# Residue replacements in a minibinder against the ATP synthase epsilon chain

The target is the ATP synthase epsilon chain from Peptostreptococcaceae.

Target sequence: MATFNLQIVTPDKLFYNEEVDMLVVRTTEGDVGILKGHTDYVASLDIGIIKIKKDGVFKEATIAGGFIQVDKEKTTILTEAAEWPIEIDVERAKKAKELAESIINRKLSEREMDMAEVRLKKALNRIRTAQKD

Starting binder sequence: SEALRSRLMGLFMVILQTGPAAKVLTPEDIIRLLRAIRQIVENADEDGDVEAAVARFERAFEKVVDRRLEKLRQ

Here is the predicted structure of the unmutated complex.
């Protein structure tokens, strides 16, 4: 199958750098599938999962938002955090969920509410992804 | 501060797409710049000056590129 290079970079590490068959991401405008030869494309990514197809097999990872840049041979994702399901600390994610919910329930300032909602979304994404197995 | 992170990440992505100097950056250089963004965002006050944060990132970007180009001459 035709392949392209996929790089996923976080402030902590180079999370992924392989030739892949296909990438599916959730942008702020919806889901996008990337194959070799895809036209040049830049978009914001939502908090969610990405699906990577390599050698006919799909793998999923969490992405904490970010940006994607696509050209015909290479796709780059820049994100604050990326994790494979096995890497997710479910108990920490559950605690983060509870903290975010507590802040939201207290109906604090608009800024604190917005921050808590983002944190809740990240925590739920990590919990859901880790518990699929 | 999530808006500031998104703004700086977007700027970095545009620079990577359009800037000829960005073609020489290694993954390690990219990680360094992502860390710079994280630090700028974590150190920003709620009402932080977005223009100052952008200038800080642009300066960090220039330093990383200059260092990489200097290594390529050696």

Every structure and effect reported here comes from computational prediction of the interface, not from measurement.

## 1. Gly10→Ala/Arg38→Glu

Binder Gly10, in helix 1, grazes target Phe67, while binder Arg38, in helix 3, rests on target Pro11 and forms salt bridges with Asp12 and Glu80. The mutant is predicted to bind far worse than the starting design, which remains the incumbent. It cannot be placed reliably on the target, plausibly because a negative charge now faces acidic residues.

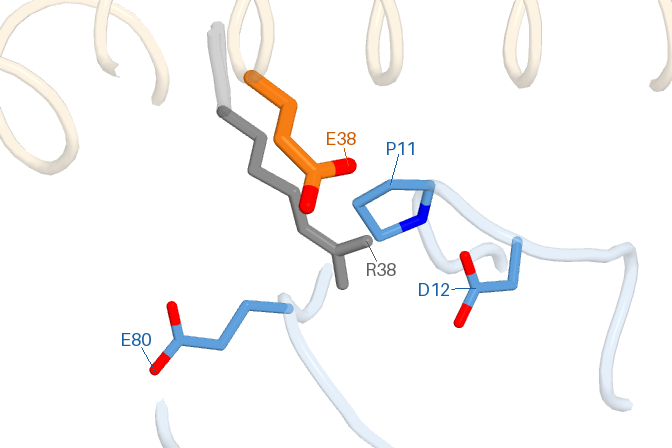
Arg38→Glu, with the old side chain in gray, the new one in orange, and target Pro11, Asp12 and Glu80 in blue. Dashes in these pictures mark polar contacts in a single prediction; the text counts only contacts that most of the models share.

## 2. Gly10→Phe/Arg38→Ser

Binder Gly10, at the edge of target Phe67, gains an aromatic ring, and the salt-bridging Arg38 becomes small and neutral. The modelled interaction gets much weaker. Phe10 lies against target Phe67, but Ser38 only brushes target Pro11 and Glu80, and binder Ile31 loses target Val9. The aromatic contact apparently cannot make up for the missing salt bridges.

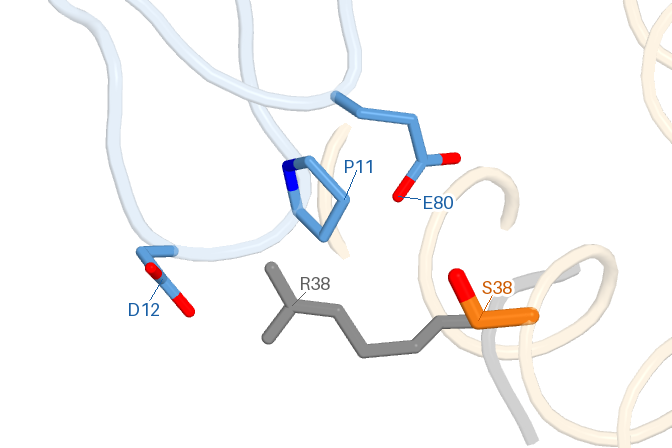
Arg38→Ser beside target Pro11, Asp12 and Glu80.

## 3. Ile30→Lys/Leu34→Asp

In binder helix 3, Ile30 touches target Val9, and Leu34 covers target Val9, Thr10, Pro11 and Leu78. Together, these replacements are predicted to be very harmful, and no dependable binding mode emerges. The likely cost is burying charges, which prefer water, against a largely nonpolar surface.

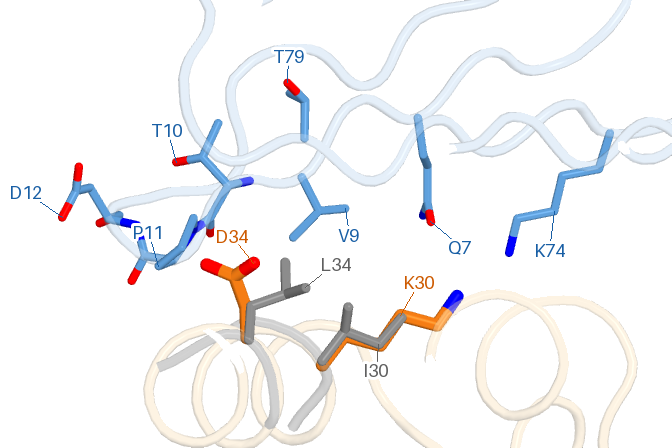
Ile30→Lys/Leu34→Asp laid onto the incumbent's pose, near target Val9, Thr10, Pro11 and Thr79.

## 4. Met9→Trp/Pro27→Tyr

Met9, in binder helix 1, lies against target Phe67, Leu78 and Thr79, and Pro27, in helix 3, meets target Leu14. Predicted binding is far worse, with the binder's position left uncertain. A rigid indole may not fit where flexible methionine does, although the bulky tyrosine could also be responsible.

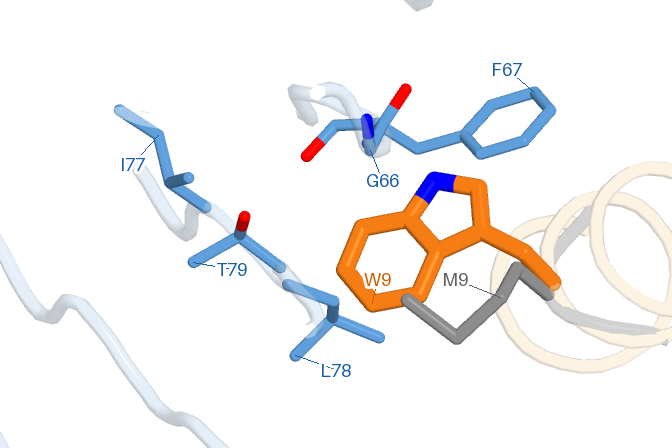
Met9→Trp laid onto the incumbent's pose, near target Phe67, Leu78 and Thr79.

## 5. Ile31→Val/Glu46→Pro

Binder Ile31, in helix 3, contacts target Val9, Pro11, Lys13 and Leu14. Glu46, in a binder loop, forms a salt bridge with target Arg111. The modelled interaction gets weaker. The shorter Val31 gives up target Pro11 but keeps its other partners, and Pro46 hardly reaches target Arg111. Proline may constrain the loop unfavorably, but this mutant does not separate the replacements.

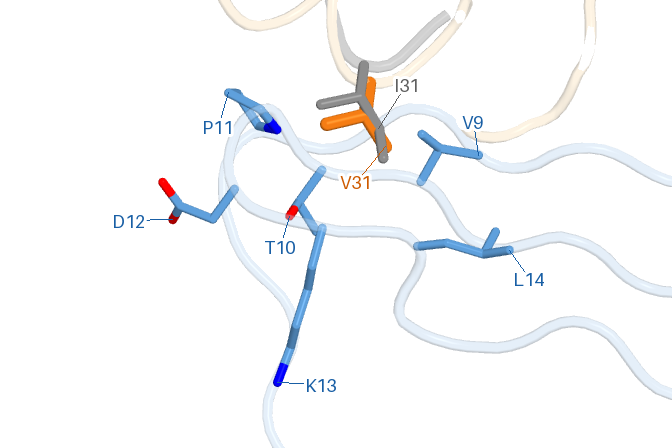
Ile31→Val with target Val9, Pro11, Lys13 and Leu14.

## 6. Arg38→Ala/Glu46→Val

Nonpolar side chains replace binder Arg38, the partner of target Asp12 and Glu80, and binder Glu46, the partner of target Arg111. This mutant is predicted to bind much worse and yields no trustworthy complex. A probable reason is that alanine has neither the reach nor the charge to engage the acidic pair.

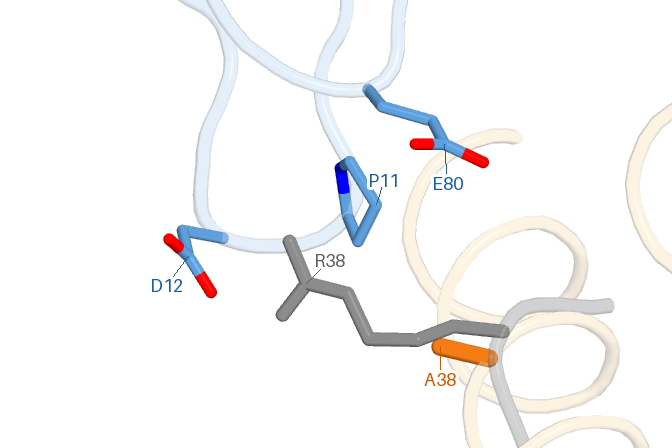
Arg38→Ala facing target Pro11, Asp12 and Glu80.

## 7. Arg5→Met/Arg38→Ala

Arg5, in binder helix 1, forms a salt bridge with target Glu80, which Arg38 also engages from helix 3. Replacing both is predicted to be very harmful. The arrangement is too uncertain to assign new contacts, but the acidic patch is presumably left without positive partners. The separate contribution of Arg5 is unknown.

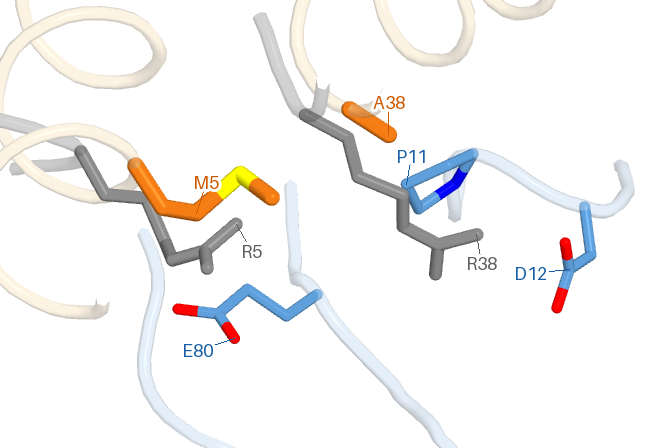
Arg5→Met/Arg38→Ala around target Pro11, Asp12 and Glu80.

## 8. Gln17→Trp/Arg38→Ile

Binder Gln17, in helix 1, touches target Val42 and Gln69, while binder Arg38 spans target Pro11, Asp12 and Glu80. The modelled interaction becomes far weaker, and the binder has no well-defined placement. Isoleucine's inability to form salt bridges could account for this, so little can be inferred about the tryptophan.

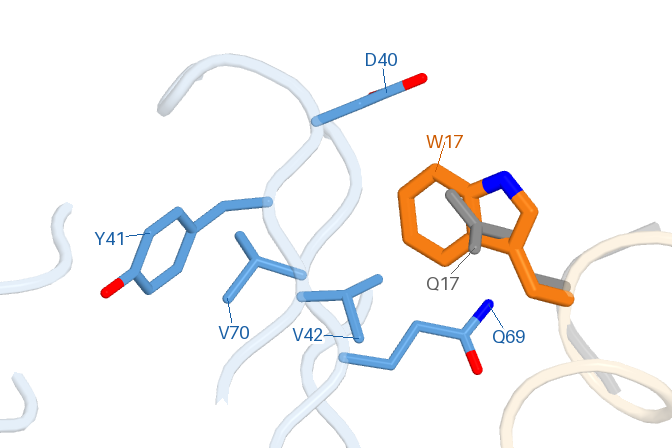
Gln17→Trp near target Asp40, Val42 and Gln69.

## 9. Glu46→Pro/Lys63→Arg

Binder Glu46 pairs with target Arg111, whereas Lys63, in binder helix 4, has no lasting contact with the target. The mutant is predicted to bind worse. Pro46 only skims target Arg111, Arg63 finds no partner, and binder Arg5 loses its packing against target Glu80. The similar result in mutant 5 points to the shared proline, perhaps through its restricted backbone.

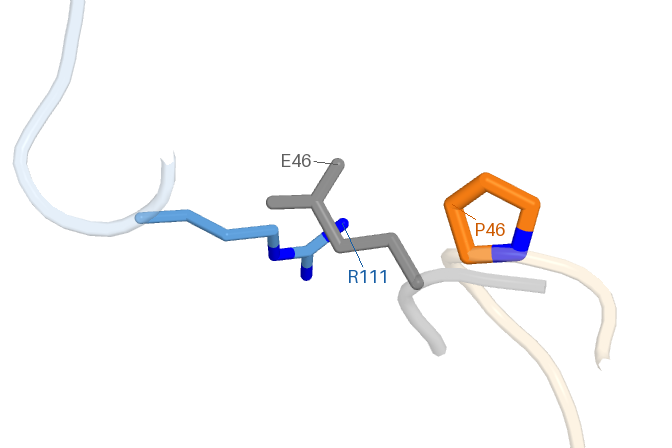
Glu46→Pro beside target Arg111.

## 10. Ile30→Leu/Ile31→Val

Both binder isoleucines touch target Val9 from helix 3, and Ile31 also reaches target Pro11, Lys13 and Leu14. The modelled interaction gets stronger, and this mutant becomes the incumbent, carrying both replacements forward. Leu30 retains target Val9, Val31 keeps all but target Pro11, and binder Met9 loses target Thr79. These contacts do not explain the gain. The reshaped hydrophobic pair may simply fit more comfortably, but neither replacement can be credited alone.

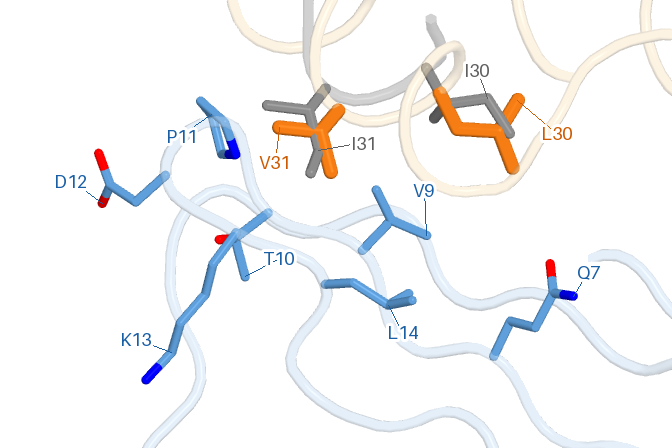
Ile30→Leu/Ile31→Val with target Val9, Pro11, Lys13 and Leu14.

## 11. Phe12→Arg/Arg38→Lys

Phe12, in binder helix 1, leans on target Leu78, and binder Arg38 bridges target Asp12 and Glu80. Predicted binding is far worse than for the new incumbent, and the complex cannot be modelled with confidence. Arg12 probably suits the nonpolar leucine poorly. Lys38 keeps the charge but lacks arginine's broad hydrogen-bonding group, so either replacement could contribute.

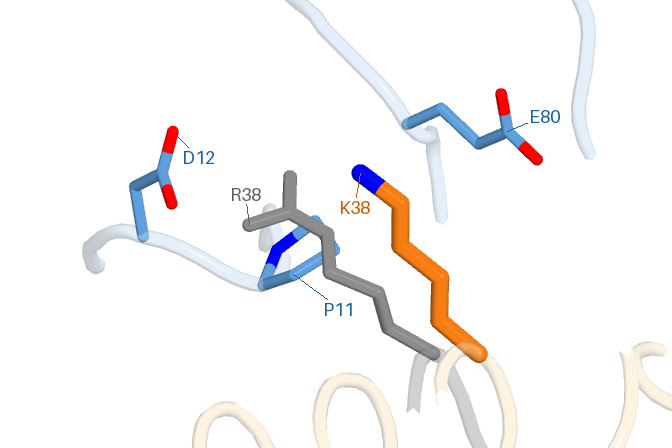
Arg38→Lys near target Pro11, Asp12 and Glu80.

## 12. Arg38→Val/Glu46→Asp

Binder Arg38, paired with target Asp12 and Glu80, becomes a branched nonpolar residue, and binder Glu46, paired with target Arg111, is shortened. The combination is predicted to be harmful. Val38 touches target Pro11 and Glu80 without salt bridges, and Asp46 makes no consistent contact. Lost charge pairing at position 38 is a likely cause, though why the penalty is milder than in the earlier Arg38 mutants is unclear.

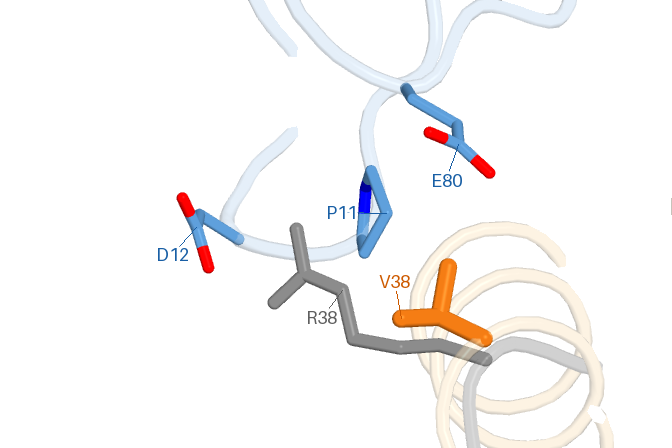
Arg38→Val with target Pro11, Asp12 and Glu80.

## 13. Met9→Arg/Glu46→Lys

In the incumbent, Met9 sits against target Phe67 and Leu78, and Glu46 pairs with target Arg111. The modelled interaction gets much weaker, and the binder shifts. Arg9 keeps target Phe67 and hydrogen-bonds to Ser44 but leaves Leu78, while Lys46 has no stable partner. Binder Arg5 loses its salt bridge to target Glu80, binder Met13 trades target Gln69 and Leu78 for Val42, and binder Phe12 picks up target Phe67. A charge within the hydrophobic cluster may drive this rearrangement, possibly aided by repulsion between Lys46 and target Arg111.

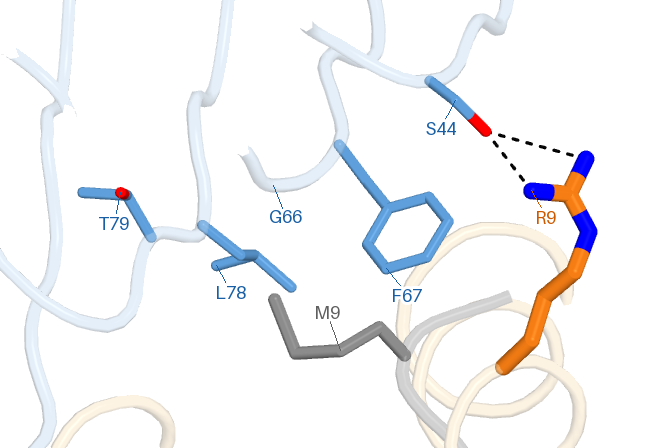
Met9→Arg among target Ser44, Phe67, Leu78 and Thr79.

## 14. Ser6→His/Thr26→Glu

Ser6, in binder helix 1, makes only glancing contact with target Phe67, and Thr26, in a binder loop, has no regular partner on the target. The pair is predicted to be helpful, and both replacements pass into the incumbent. His6 hydrogen-bonds to target Ser44 and lies against Phe67, and binder Met9 regains target Thr79. Glu26 remains unengaged. Histidine is the likelier contributor, since its ring offers both a packing surface and a polar nitrogen, but it is not tested alone.

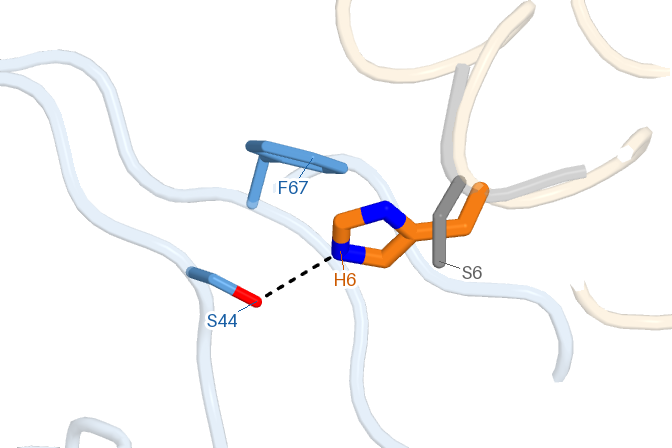
Ser6→His beside target Ser44 and Phe67.

## 15. Gln17→His/Leu34→Ile

Binder Gln17 contacts target Val42 and Gln69, and binder Leu34 covers target Val9, Thr10, Pro11 and Leu78. This mutant is predicted to bind worse than the updated incumbent. His17 keeps the old contacts, adds target Asp40 and hydrogen-bonds to Gln69, whereas Ile34 loses target Thr10. Branching nearer the backbone may fit position 34 less well, although the added contacts of His17 are not necessarily favorable.

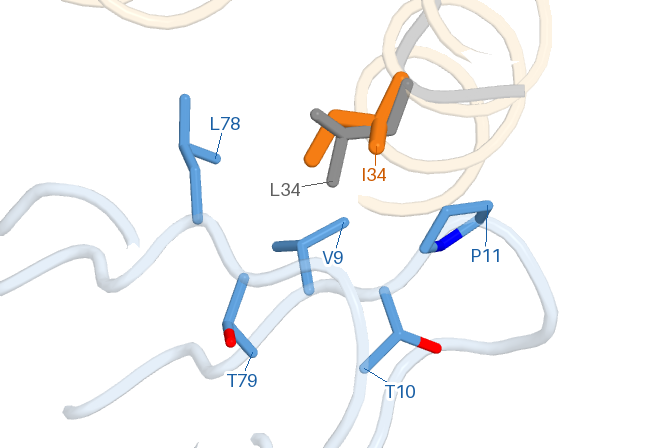
Leu34→Ile with target Val9, Thr10, Pro11 and Leu78.

## 16. Glu2→Asn/Glu46→Gln

In the incumbent, Glu2 of helix 1 just brushes target Lys122, and Glu46 forms its salt bridge with target Arg111. Neutralizing both is predicted to be harmless but brings no gain, so the incumbent stays. Neither Asn2 nor Gln46 keeps a persistent target contact. The Arg111 salt bridge therefore seems dispensable, which suggests that the Pro46 mutants suffer from something other than its loss.

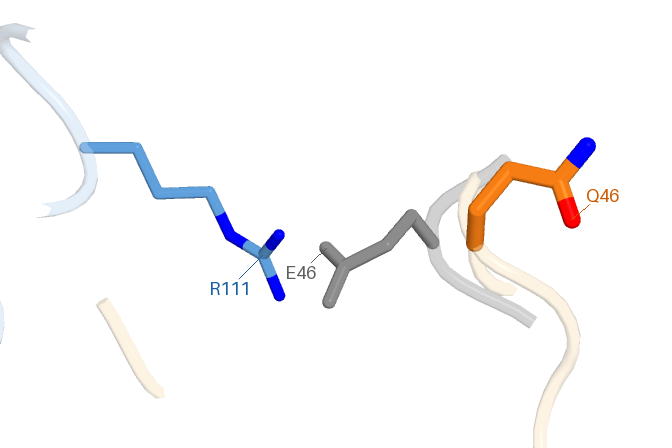
Glu46→Gln near target Arg111.

## 17. Pro27→Ala/Arg38→Asn

Binder Pro27 rests on target Leu14, and binder Arg38 joins target Pro11, Asp12 and Glu80. The modelled interaction becomes much weaker. Ala27 still meets target Leu14, and Asn38 touches target Pro11 and hydrogen-bonds to Glu80. Because the packing partners are retained, it appears that a neutral hydrogen bond cannot stand in for arginine's salt bridges.

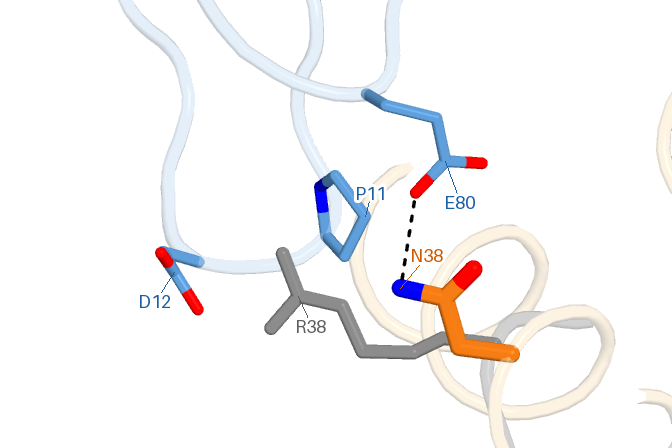
Arg38→Asn facing target Pro11, Asp12 and Glu80.

## 18. Gly10→Val/Leu34→Tyr

Binder Gly10 lies at the fringe of target Phe67, and binder Leu34 sits over target Val9, Thr10, Pro11 and Leu78. Predicted binding is about the same, and neither replacement is kept. Val10 still only grazes target Phe67. Tyr34 preserves the leucine's contacts, extends to target Thr79 and Glu80, and hydrogen-bonds to the Glu80 backbone. Elsewhere, binder Pro27 gains target Gln7, binder Arg35 hydrogen-bonds to the backbone of target Asp12, and binder Met9 loses target Thr79. Position 34 apparently has room for an aromatic ring, but the extra contacts bring no net benefit.

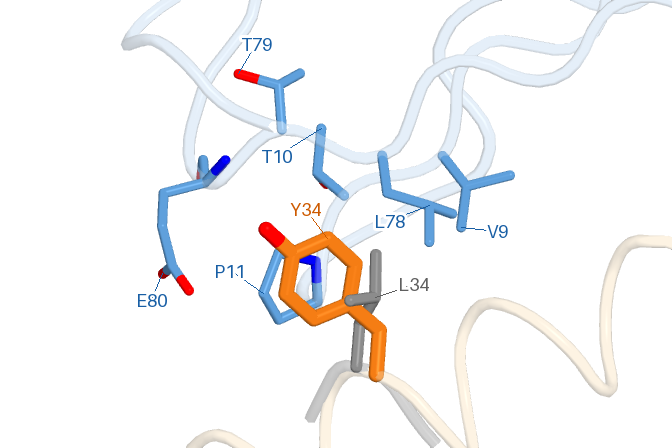
Leu34→Tyr with target Val9, Thr10, Pro11, Leu78, Thr79 and Glu80.

## The resulting design and the target's preferences

The best design overall is mutant 14, which carries Ser6→His/Thr26→Glu/Ile30→Leu/Ile31→Val. It is predicted to bind better than the starting design, and its interface is modelled with confidence.

Final binder sequence: SEALRHRLMGLFMVILQTGPAAKVLEPEDLVRLLRAIRQIVENADEDGDVEAAVARFERAFEKVVDRRLEKLRQ

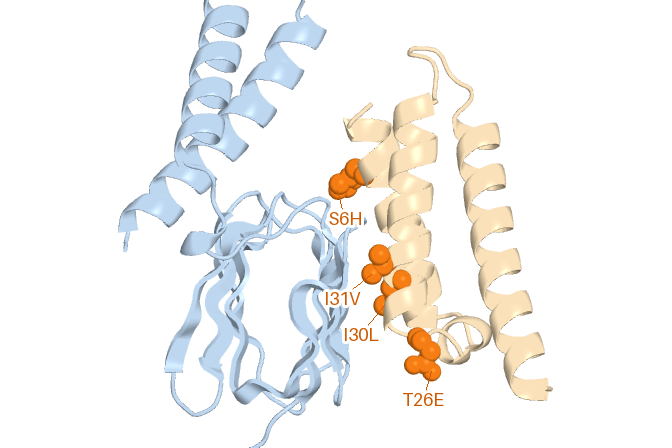
The whole final complex, with the target in pale blue, the binder in pale orange, and side chains that differ from the start as orange spheres.

The predictions favor a hydrophobic face shared between binder helices 1 and 3. In helix 1, Met9, Phe12 and Met13 together cover target Phe67 and Leu78. In helix 3, Pro27, Leu30, Val31 and Leu34 cover target Val9, Pro11 and Leu14. Leucine and valine are favored as a pair at positions 30 and 31, and position 34 appears to accept tyrosine as well as leucine.

Around this face, the predictions most consistently favor arginine at binder position 38, opposite target Asp12 and Glu80. Every mutant lacking it is predicted to bind worse, although each also carries a second replacement. Binder Arg5 adds a salt bridge to target Glu80, binder Arg35 hydrogen-bonds to the backbone of target Pro11, and binder Gln17 meets target Val42 and Gln69. A polar ring such as histidine at position 6 appears to suit target Ser44 and Phe67, whereas the acids at binder positions 2 and 46 seem optional.

As far as paired replacements can show, the predictions disfavor losing Arg38, placing charges in the hydrophobic face, putting large aromatic residues at positions 9 and 27 together, combining His17 with Ile34, and introducing proline at position 46.